The site on this target, a DUF4326 domain-containing protein from Micromonospora, poses a mixed chemical problem. Its helices display leucines, alanines and aromatic rings, interspersed with histidines and bordered by arginines. A binder has to cover the nonpolar surface while leaving those polar groups either a partner or access to water.

Target sequence: MTRRIQRRRTPGWRMPAGAVYVGRPTRYGNPYPATTPTAAGRAAAVEQYRQWLTGRPDLIAAARRDLAGRDLACWCPPDQPCHADVLLTVANQPARTTVDIDPAMVDPADTADYGHRLHEAAHGIDCDCRPQIHRQFTRYAEALLCWLATDGRLTNPNRAA

Starting design, a helical minibinder of 63 residues: SYSLEEMFSKFSTKQLKALARFINDEFEDNSAGLSENSKEYKILKAHREAMLKAIKKVIKAQQ

This is the structural model for those sequences.
């Protein structure tokens, strides 16, 4: 099980083998400084980091590639909030499922229809949901139809042979 | 109309487990910053629960 460790300046301290430093100025450093030197101030900065990281799929992919299975070092005391805890979670979760989607394999009208059917089945009644919720089911439908097409269960007449 | 279980029965256990992870990832992304008491959060949670319930049922039936 991977852990967060505290990097120290004390004489004789050495980075453990296999550990990775994730503080500034590395690409994983938290760009949001704590506003106060308290646990609450650090927690707020860590929450800003967590939100920021959701918009950085490049960093998430790098963390999974480079940091998975490794202990992560930063300067923060072990009893204090640290962005390294966010990185431990992100790097060691299974990769977000990315469907290898070829848009030429599926008709957008079929995706929209299938997404509507999924939402109707999950919702159970007439829907007044906002468009962003319908888009979520369209994304699920796209994945499912691409799997059927890959399995040879869909025909796309516009597809080059 | 078709139930979720009927629609998911066409897929392998491996595919359904991948879909479950995708659903959980989408929930985390779309619920970020929402209050657990908000209408939006409750709708996202209910959809996630319905989808995962059906997936678990189909996987169990495939064993």
């Amino acid at each position: 099980m991977t852990r967060r460790i505290q990097r120290r300046r004390t004489p004789g301290w050495r980075m453990p083998a296999g550990a990775v430093y994730v503080g500034r100025p590395t690409r994983y450093g938290n760009p949001y400084p704590a506003t106060t030197p308290t646990a609450a101030g650090r927690a707020a900065a860590v929450e800003q980091y967590r939100q920021w990281l959701t918009g950085r799929p490049d960093l998430i992919a790098a963390a999974r590639r480079d940091l998975a299975g490794r202990d992560l070092a930063c300067w923060c005391p072990p009893d204090q909030p640290c962005h390294a805890d966010v990185l431990l979670t992100v790097a060691n979760q299974p990769a977000r499922t990315t469907v290898d989607i070829d848009p030429a394999m599926v008709d957008p009208a079929d995706t929209a229809d299938y997404g509507h059917r999924l939402h109707e089945a999950a919702h159970g009644i007439d829907c007044d949901c906002r468009p962003q919720i319908h888009r979520q089911f369209t994304r699920y439908a796209e994945a499912l139809l691409c799997w059927l097409a890959t399995d040879g269960r869909l025909t796309n007449p516009n597809r080059a042979a | 109309s078709y139930s979720l279980e009927e629609m998911f029965s066409k897929f392998s256990t491996k595919q359904l487990k991948a879909l479950a992870r995708f659903i959980n990832d989408e929930f985390e992304d779309n619920s970020a910053g929402l209050s657990e008491n908000s209408k939006e959060y409750k709708i996202l949670k209910a959809h996630r629960e319905a989808m995962l319930k059906a997936i678990k049922k189909v996987i169990k039936a495939q064993q």

All structures and outcomes here are computational predictions, and none has been measured or tested experimentally. Residues belong to the binder unless identified as the target's.

Round 1 makes the replacements L4→M, D25→E and E26→D. L4 rests on target A121 and A122, D25 contacts target R96, and E26 lies against target Q136 and Y140 while pairing with target R139. The variant ranks far below the start and has no reliable pose. The shorter aspartate may fall short of target R139, though any of the three changes could be responsible.

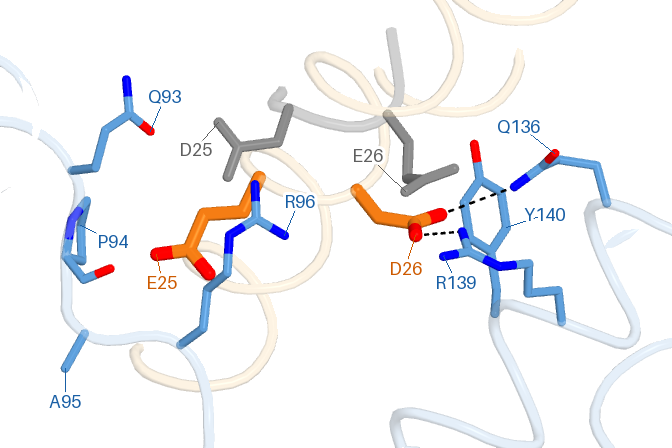
E26→D and D25→E near target R96, Q136, R139 and Y140, with old side chains gray, new ones orange and target residues blue. Only one of the repeated predictions is pictured each time, with dashes for its possible hydrogen bonds; the discussion ignores those that don't recur across predictions.

Round 2 combines L4→F, A32→Y and H47→V. L4 covers the target's alanine pair, loop residue A32 has no steady partner, and H47 hydrogen-bonds to target H123 beside target F137. Binding is predicted to be much weaker, and the binder's placement is uncertain. Valine cannot make the histidine's hydrogen bond, which is one plausible cost.

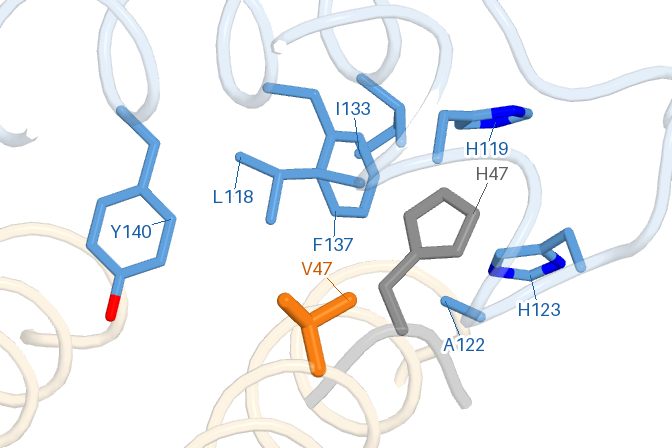
H47→V beside target H123, I133 and F137.

Round 3 tries S3→N, A18→Y and D25→N. S3 grazes target A121, A18 sits against target W147, and D25 meets target R96. This design ranks far lower, with no dependable contacts to inspect. Tyrosine may crowd the tryptophan where a methyl group fits, but its effect is not isolated.

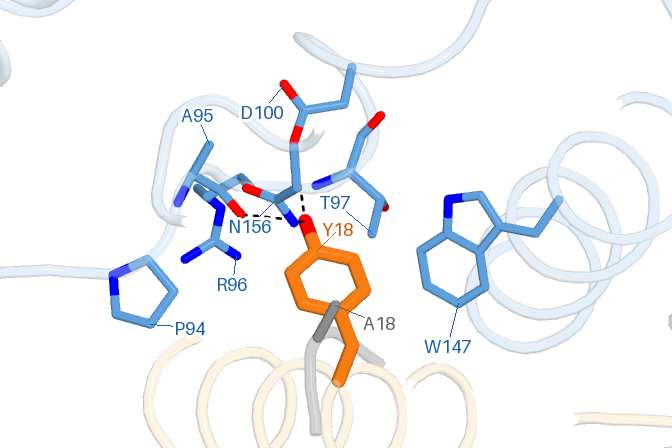
A18→Y with target W147, R96 and T97.

Round 4 pairs L4→F, at the target's alanines, with F11→I, in a loop where F11 touches target L144, W147 and L148. The pair is predicted to diminish binding sharply and yields no clear pose. L4→F is now common to two large losses, hinting that a ring is too bulky there, although it never appears alone.

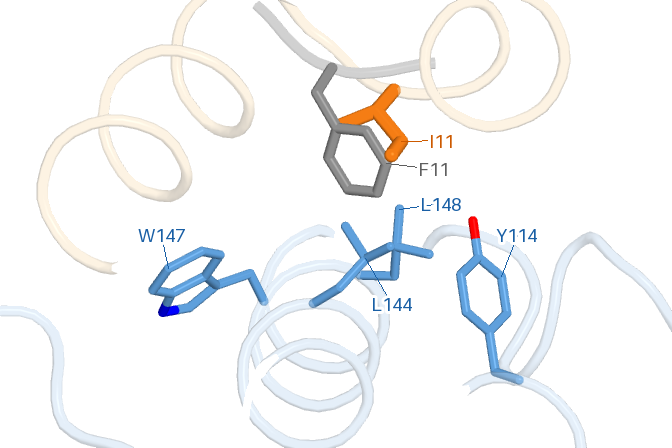
F11→I among target Y114, L144, W147 and L148.

Round 5 makes the single replacement L19→V in the second helix, where the leucine leans on target W147. It ranks far lower, and no convincing complex emerges. Valine is shorter and less favorable in a helix, so it probably supports this nonpolar contact poorly.

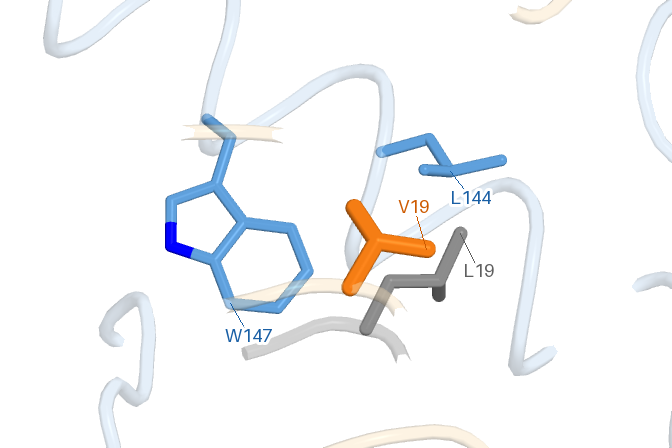
L19→V next to target L144 and W147.

Round 6 introduces Q15→E and I23→L. Q15 touches target W147 and hydrogen-bonds to target D151, while I23 contacts target Y140. The variant is predicted to bind far more weakly. Without a trustworthy pose, the effect of an acid near target D151 cannot be separated from that of altered branching against the tyrosine.

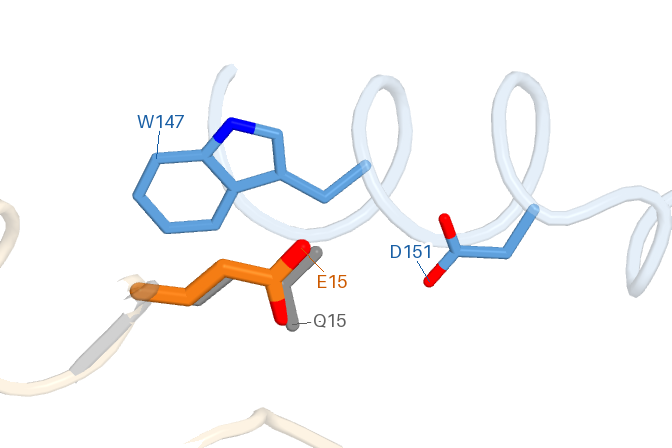
Q15→E near target W147 and D151, with the variant laid onto the earlier pose.

Round 7 brings N30→G, L44→H and M51→L. N30 brushes target Q136, L44 lightly meets target I133 and Q136, and M51 lies on target F137 and Y140. The combination ranks higher, and all three enter the working design. The G30 backbone hydrogen-bonds to target R65, H44 settles against target I133, and L51 keeps both aromatic partners. L19 also reaches target Y140. Glycine's flexibility may let the end of the helix adjust, but no single replacement can take the credit.

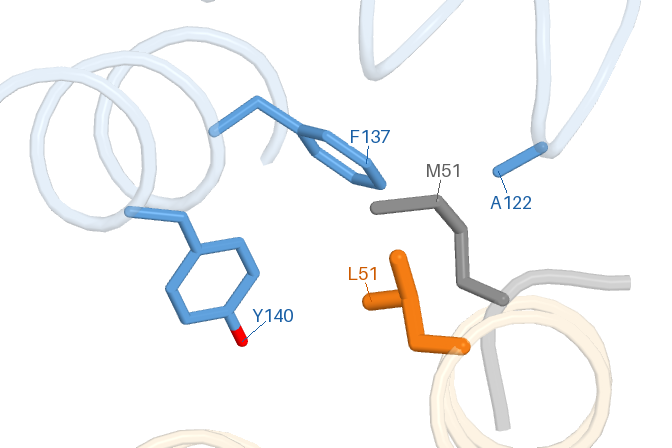
M51→L against target A122, F137 and Y140.

Round 8 tests A18→Q, L34→Y and A50→S, at positions touching target W147, R65 and A122, respectively. The ranking is about level, so the working design stays. Q18 still meets the tryptophan, Y34 has no steady contact, and S50 adds a hydrogen bond to the backbone of target A122. Gains and losses may cancel.

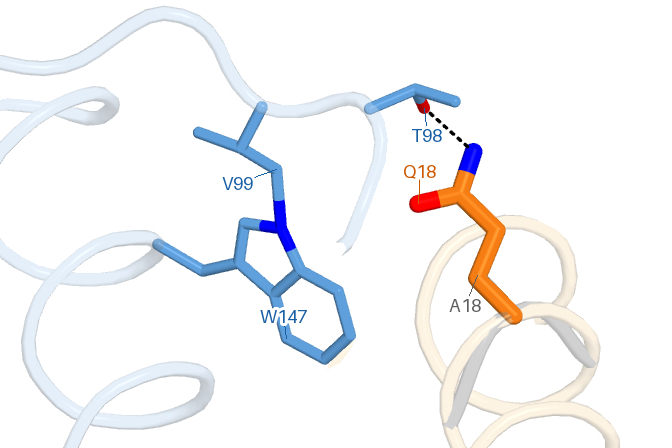
A18→Q near target V99 and W147, with the old binder laid onto the new pose.

Round 9 applies F8→E to the first helix, where the ring lies against target L118. Predicted binding falls steeply, and the binder finds no well-defined position. A carboxylate is costly to strip of water and gains little from a leucine, so this spot likely needs a nonpolar side chain.

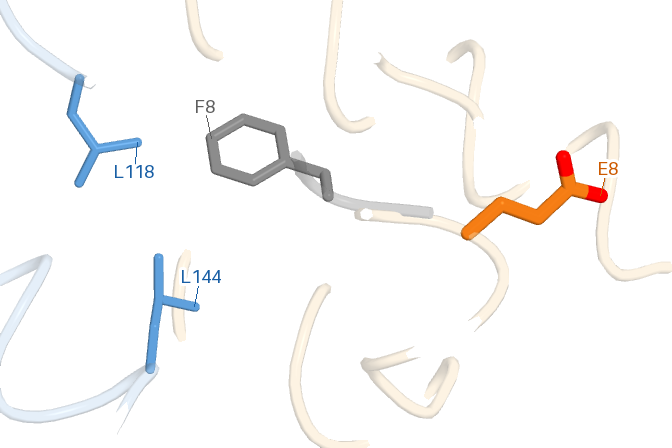
F8→E near target L118 and L144, with the variant placed on the earlier pose.

Round 10 joins Q15→E with F22→Y. Q15 contacts target W147 and D151, and F22 sits among target T97, V99, R139 and Y140. The pair is predicted to boost binding, and both are carried forward. E15 stays on the tryptophan and forms a salt bridge with target R153, which may offset the like charge of nearby target D151. Y22 touches target T97, V99, Y140 and A143, and E28 gains a salt bridge to target R96. Since E15 is tolerated here, I23→L becomes the likelier cause of the loss in round 6.

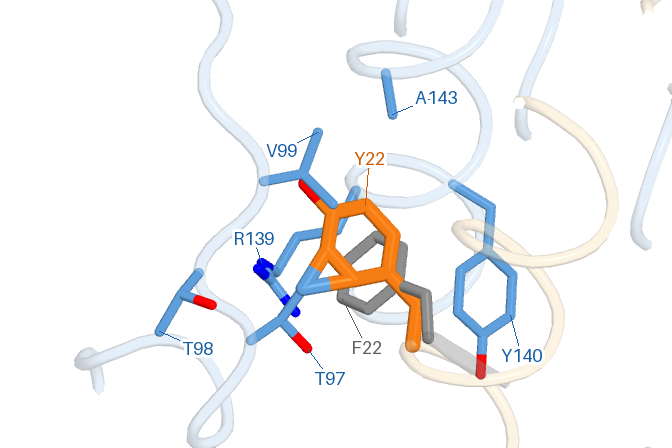
F22→Y among target T97, V99, Y140 and A143.

Round 11 makes Y22→T, replacing the ring that spans those loop and helix residues of the target. The variant ranks lower. T22 retains only target Y140, and D25, E28 and D29 lose their salt bridges to target R96, despite some packing gained elsewhere. Threonine appears too small to bridge this space.

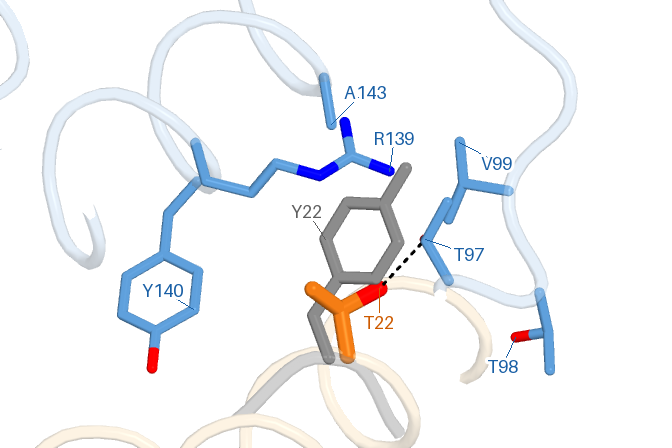
Y22→T with target T97, V99, Y140 and A143.

Round 12 changes two acids, E26→L and E40→R. E26 hydrogen-bonds to target Q136 and pairs with target R139, while E40 pairs with target R130. Much weaker binding is predicted, with no settled pose. Removing one charge and reversing the other, each opposite an arginine, is a likely explanation.

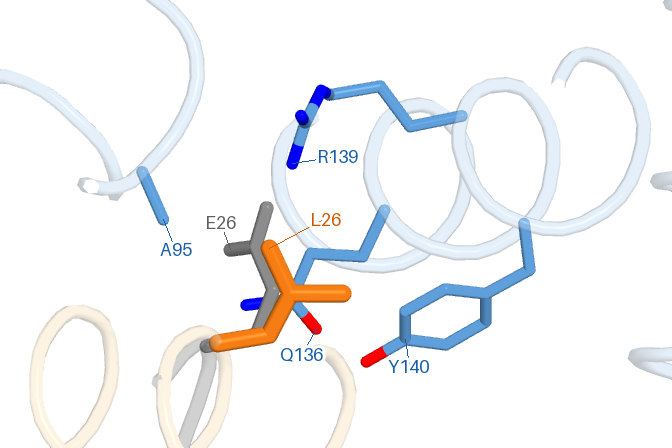
E26→L near target Q136, R139 and Y140, with the variant laid onto the earlier pose.

Round 13 tries K10→Y and L34→F. K10 makes a backbone hydrogen bond to target R153, and L34 touches target R65. The result ranks lower. Y10 keeps the backbone bond, but F34 has no steady partner, and G30 loses its bond to target R65. Both rings tried at position 34 lose contact, suggesting that leucine fits this loop better, though round 8 shows that this need not lower the ranking.

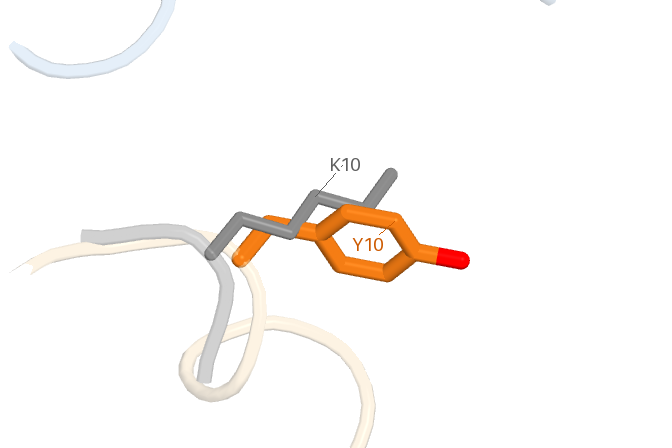
K10→Y, with no target residue close enough to be drawn.

Round 14 combines S3→D, F11→Y and Y22→I. S3 skims target A121, F11 rests on target L144 and L148, and Y22 reaches from target V99 to target Y140. Together they are predicted to diminish binding greatly, leaving the pose unresolved. Losing the ring at position 22 plausibly contributes, as with threonine.

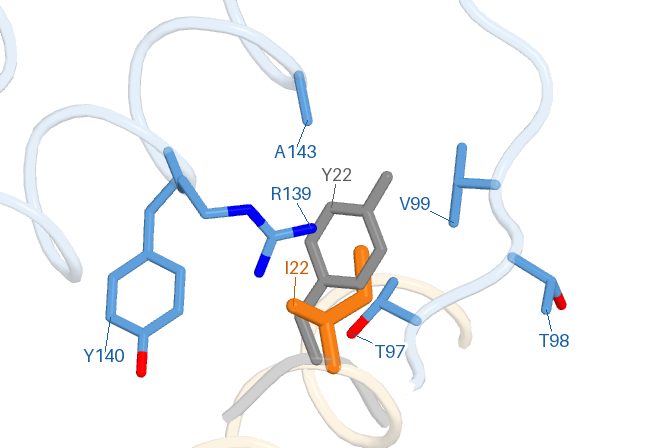
Y22→I near target V99, Y140 and A143, with the variant set on the earlier pose.

Round 15 makes D29→N and H47→F. D29 forms salt bridges with target R64 and R96, and H47 hydrogen-bonds to target H123 while touching target I133 and F137. The design ranks far lower and cannot be placed reliably. Both replacements roughly preserve shape while removing a charge or a hydrogen bond, so polar chemistry probably matters at one or both sites.

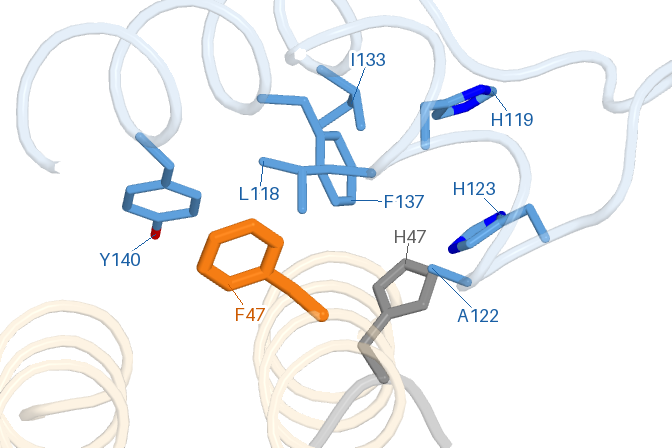
H47→F among target H123, I133 and F137.

Round 16 introduces I23→Y and D25→L, where I23 abuts target Y140 and D25 pairs with target R96. The variant is predicted to bind much more weakly, and no credible pose results. Crowding by the larger ring, loss of the salt bridge, or both may be responsible.

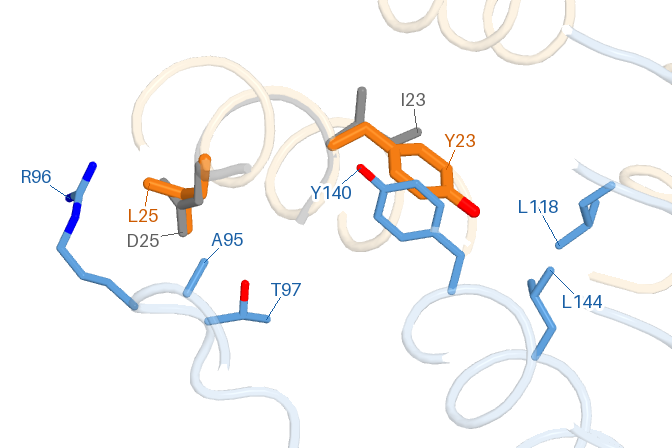
I23→Y and D25→L near target R96 and Y140, with the variant laid onto the earlier pose.

Round 17 tests F11→N alone, at the loop position covering target L144 and L148. It ranks higher and joins the working design. N11 keeps both leucine contacts and hydrogen-bonds to the backbone of target L144. The pose shifts: Y2 reaches target R117, L4 meets target L118, and the M7 backbone bonds to target Y114. K10 releases target R153, and D25 and E28 lose salt bridges to target R96. The smaller, polar side chain may let the first helix seat more closely.

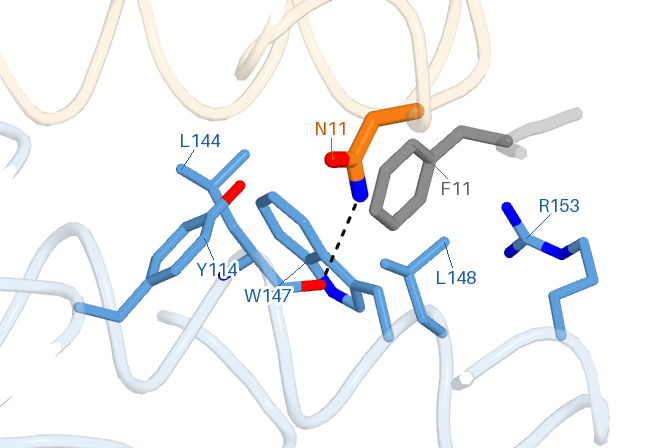
F11→N among target Y114, L144, W147 and L148.

Round 18 makes M7→E, where methionine lies across target Y114, R117 and L118. This is predicted to diminish binding. E7 hydrogen-bonds to target Y114 but no longer touches target R117, and F8 loses target L118. Methionine's flexible nonpolar chain seems to suit this patch better than a charge, even with an arginine nearby.

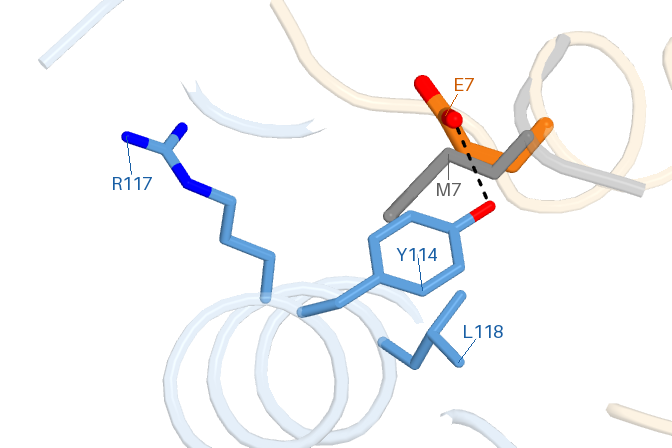
M7→E beside target Y114, R117 and L118.

Round 19 pairs Y22→F with E26→R. Y22 contacts target V99, R139 and Y140, and E26 bonds to target Q136 and R139. The variant ranks far lower, without a dependable pose. Phenylalanine is accommodated at position 22 in earlier designs, so repulsion between R26 and target R139 is the more probable cause.

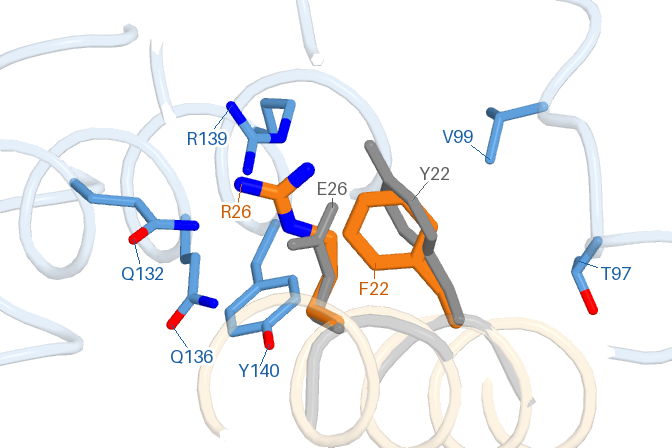
Y22→F and E26→R near target V99, Q136, R139 and Y140, with the variant placed on the earlier pose.

The best design is that of round 17, which carries F11→N, Q15→E, F22→Y, N30→G, L44→H and M51→L. It ranks far higher than the start, and its modeled interface is confident.

Final sequence: SYSLEEMFSKNSTKELKALARYINDEFEDGSAGLSENSKEYKIHKAHREALLKAIKKVIKAQQ

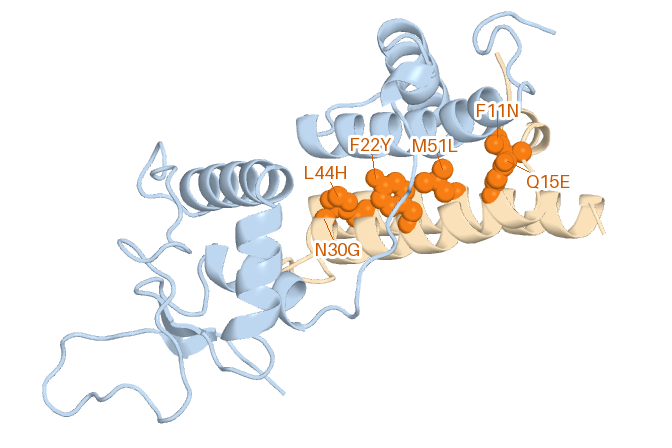
The final complex, with the target pale blue, the binder pale orange and side chains that differ from the start as orange spheres.

For this target, the predictions favor a closely fitted nonpolar center. M7 and F8 cover the patch around target L118, L19 reaches target W147, and an aromatic ring at position 22 spans target V99 and Y140. Single replacements support each of these, as they do the small hydrogen-bonding N11 beside target L144. L4, I23 and L51 extend the nonpolar surface.

Around that center, on evidence from combined replacements, the predictions favor acids facing the target's arginines: E15 with target R153, E26 with target R139, D29 with target R96 and E40 with target R130. They also favor keeping H47 as a partner for target H123. They disfavor acids at positions 7 and 8 and shorter side chains at 19 and 22, and, less certainly, bulky rings at 4, 18 and 23 or the removal or reversal of the acidic charges.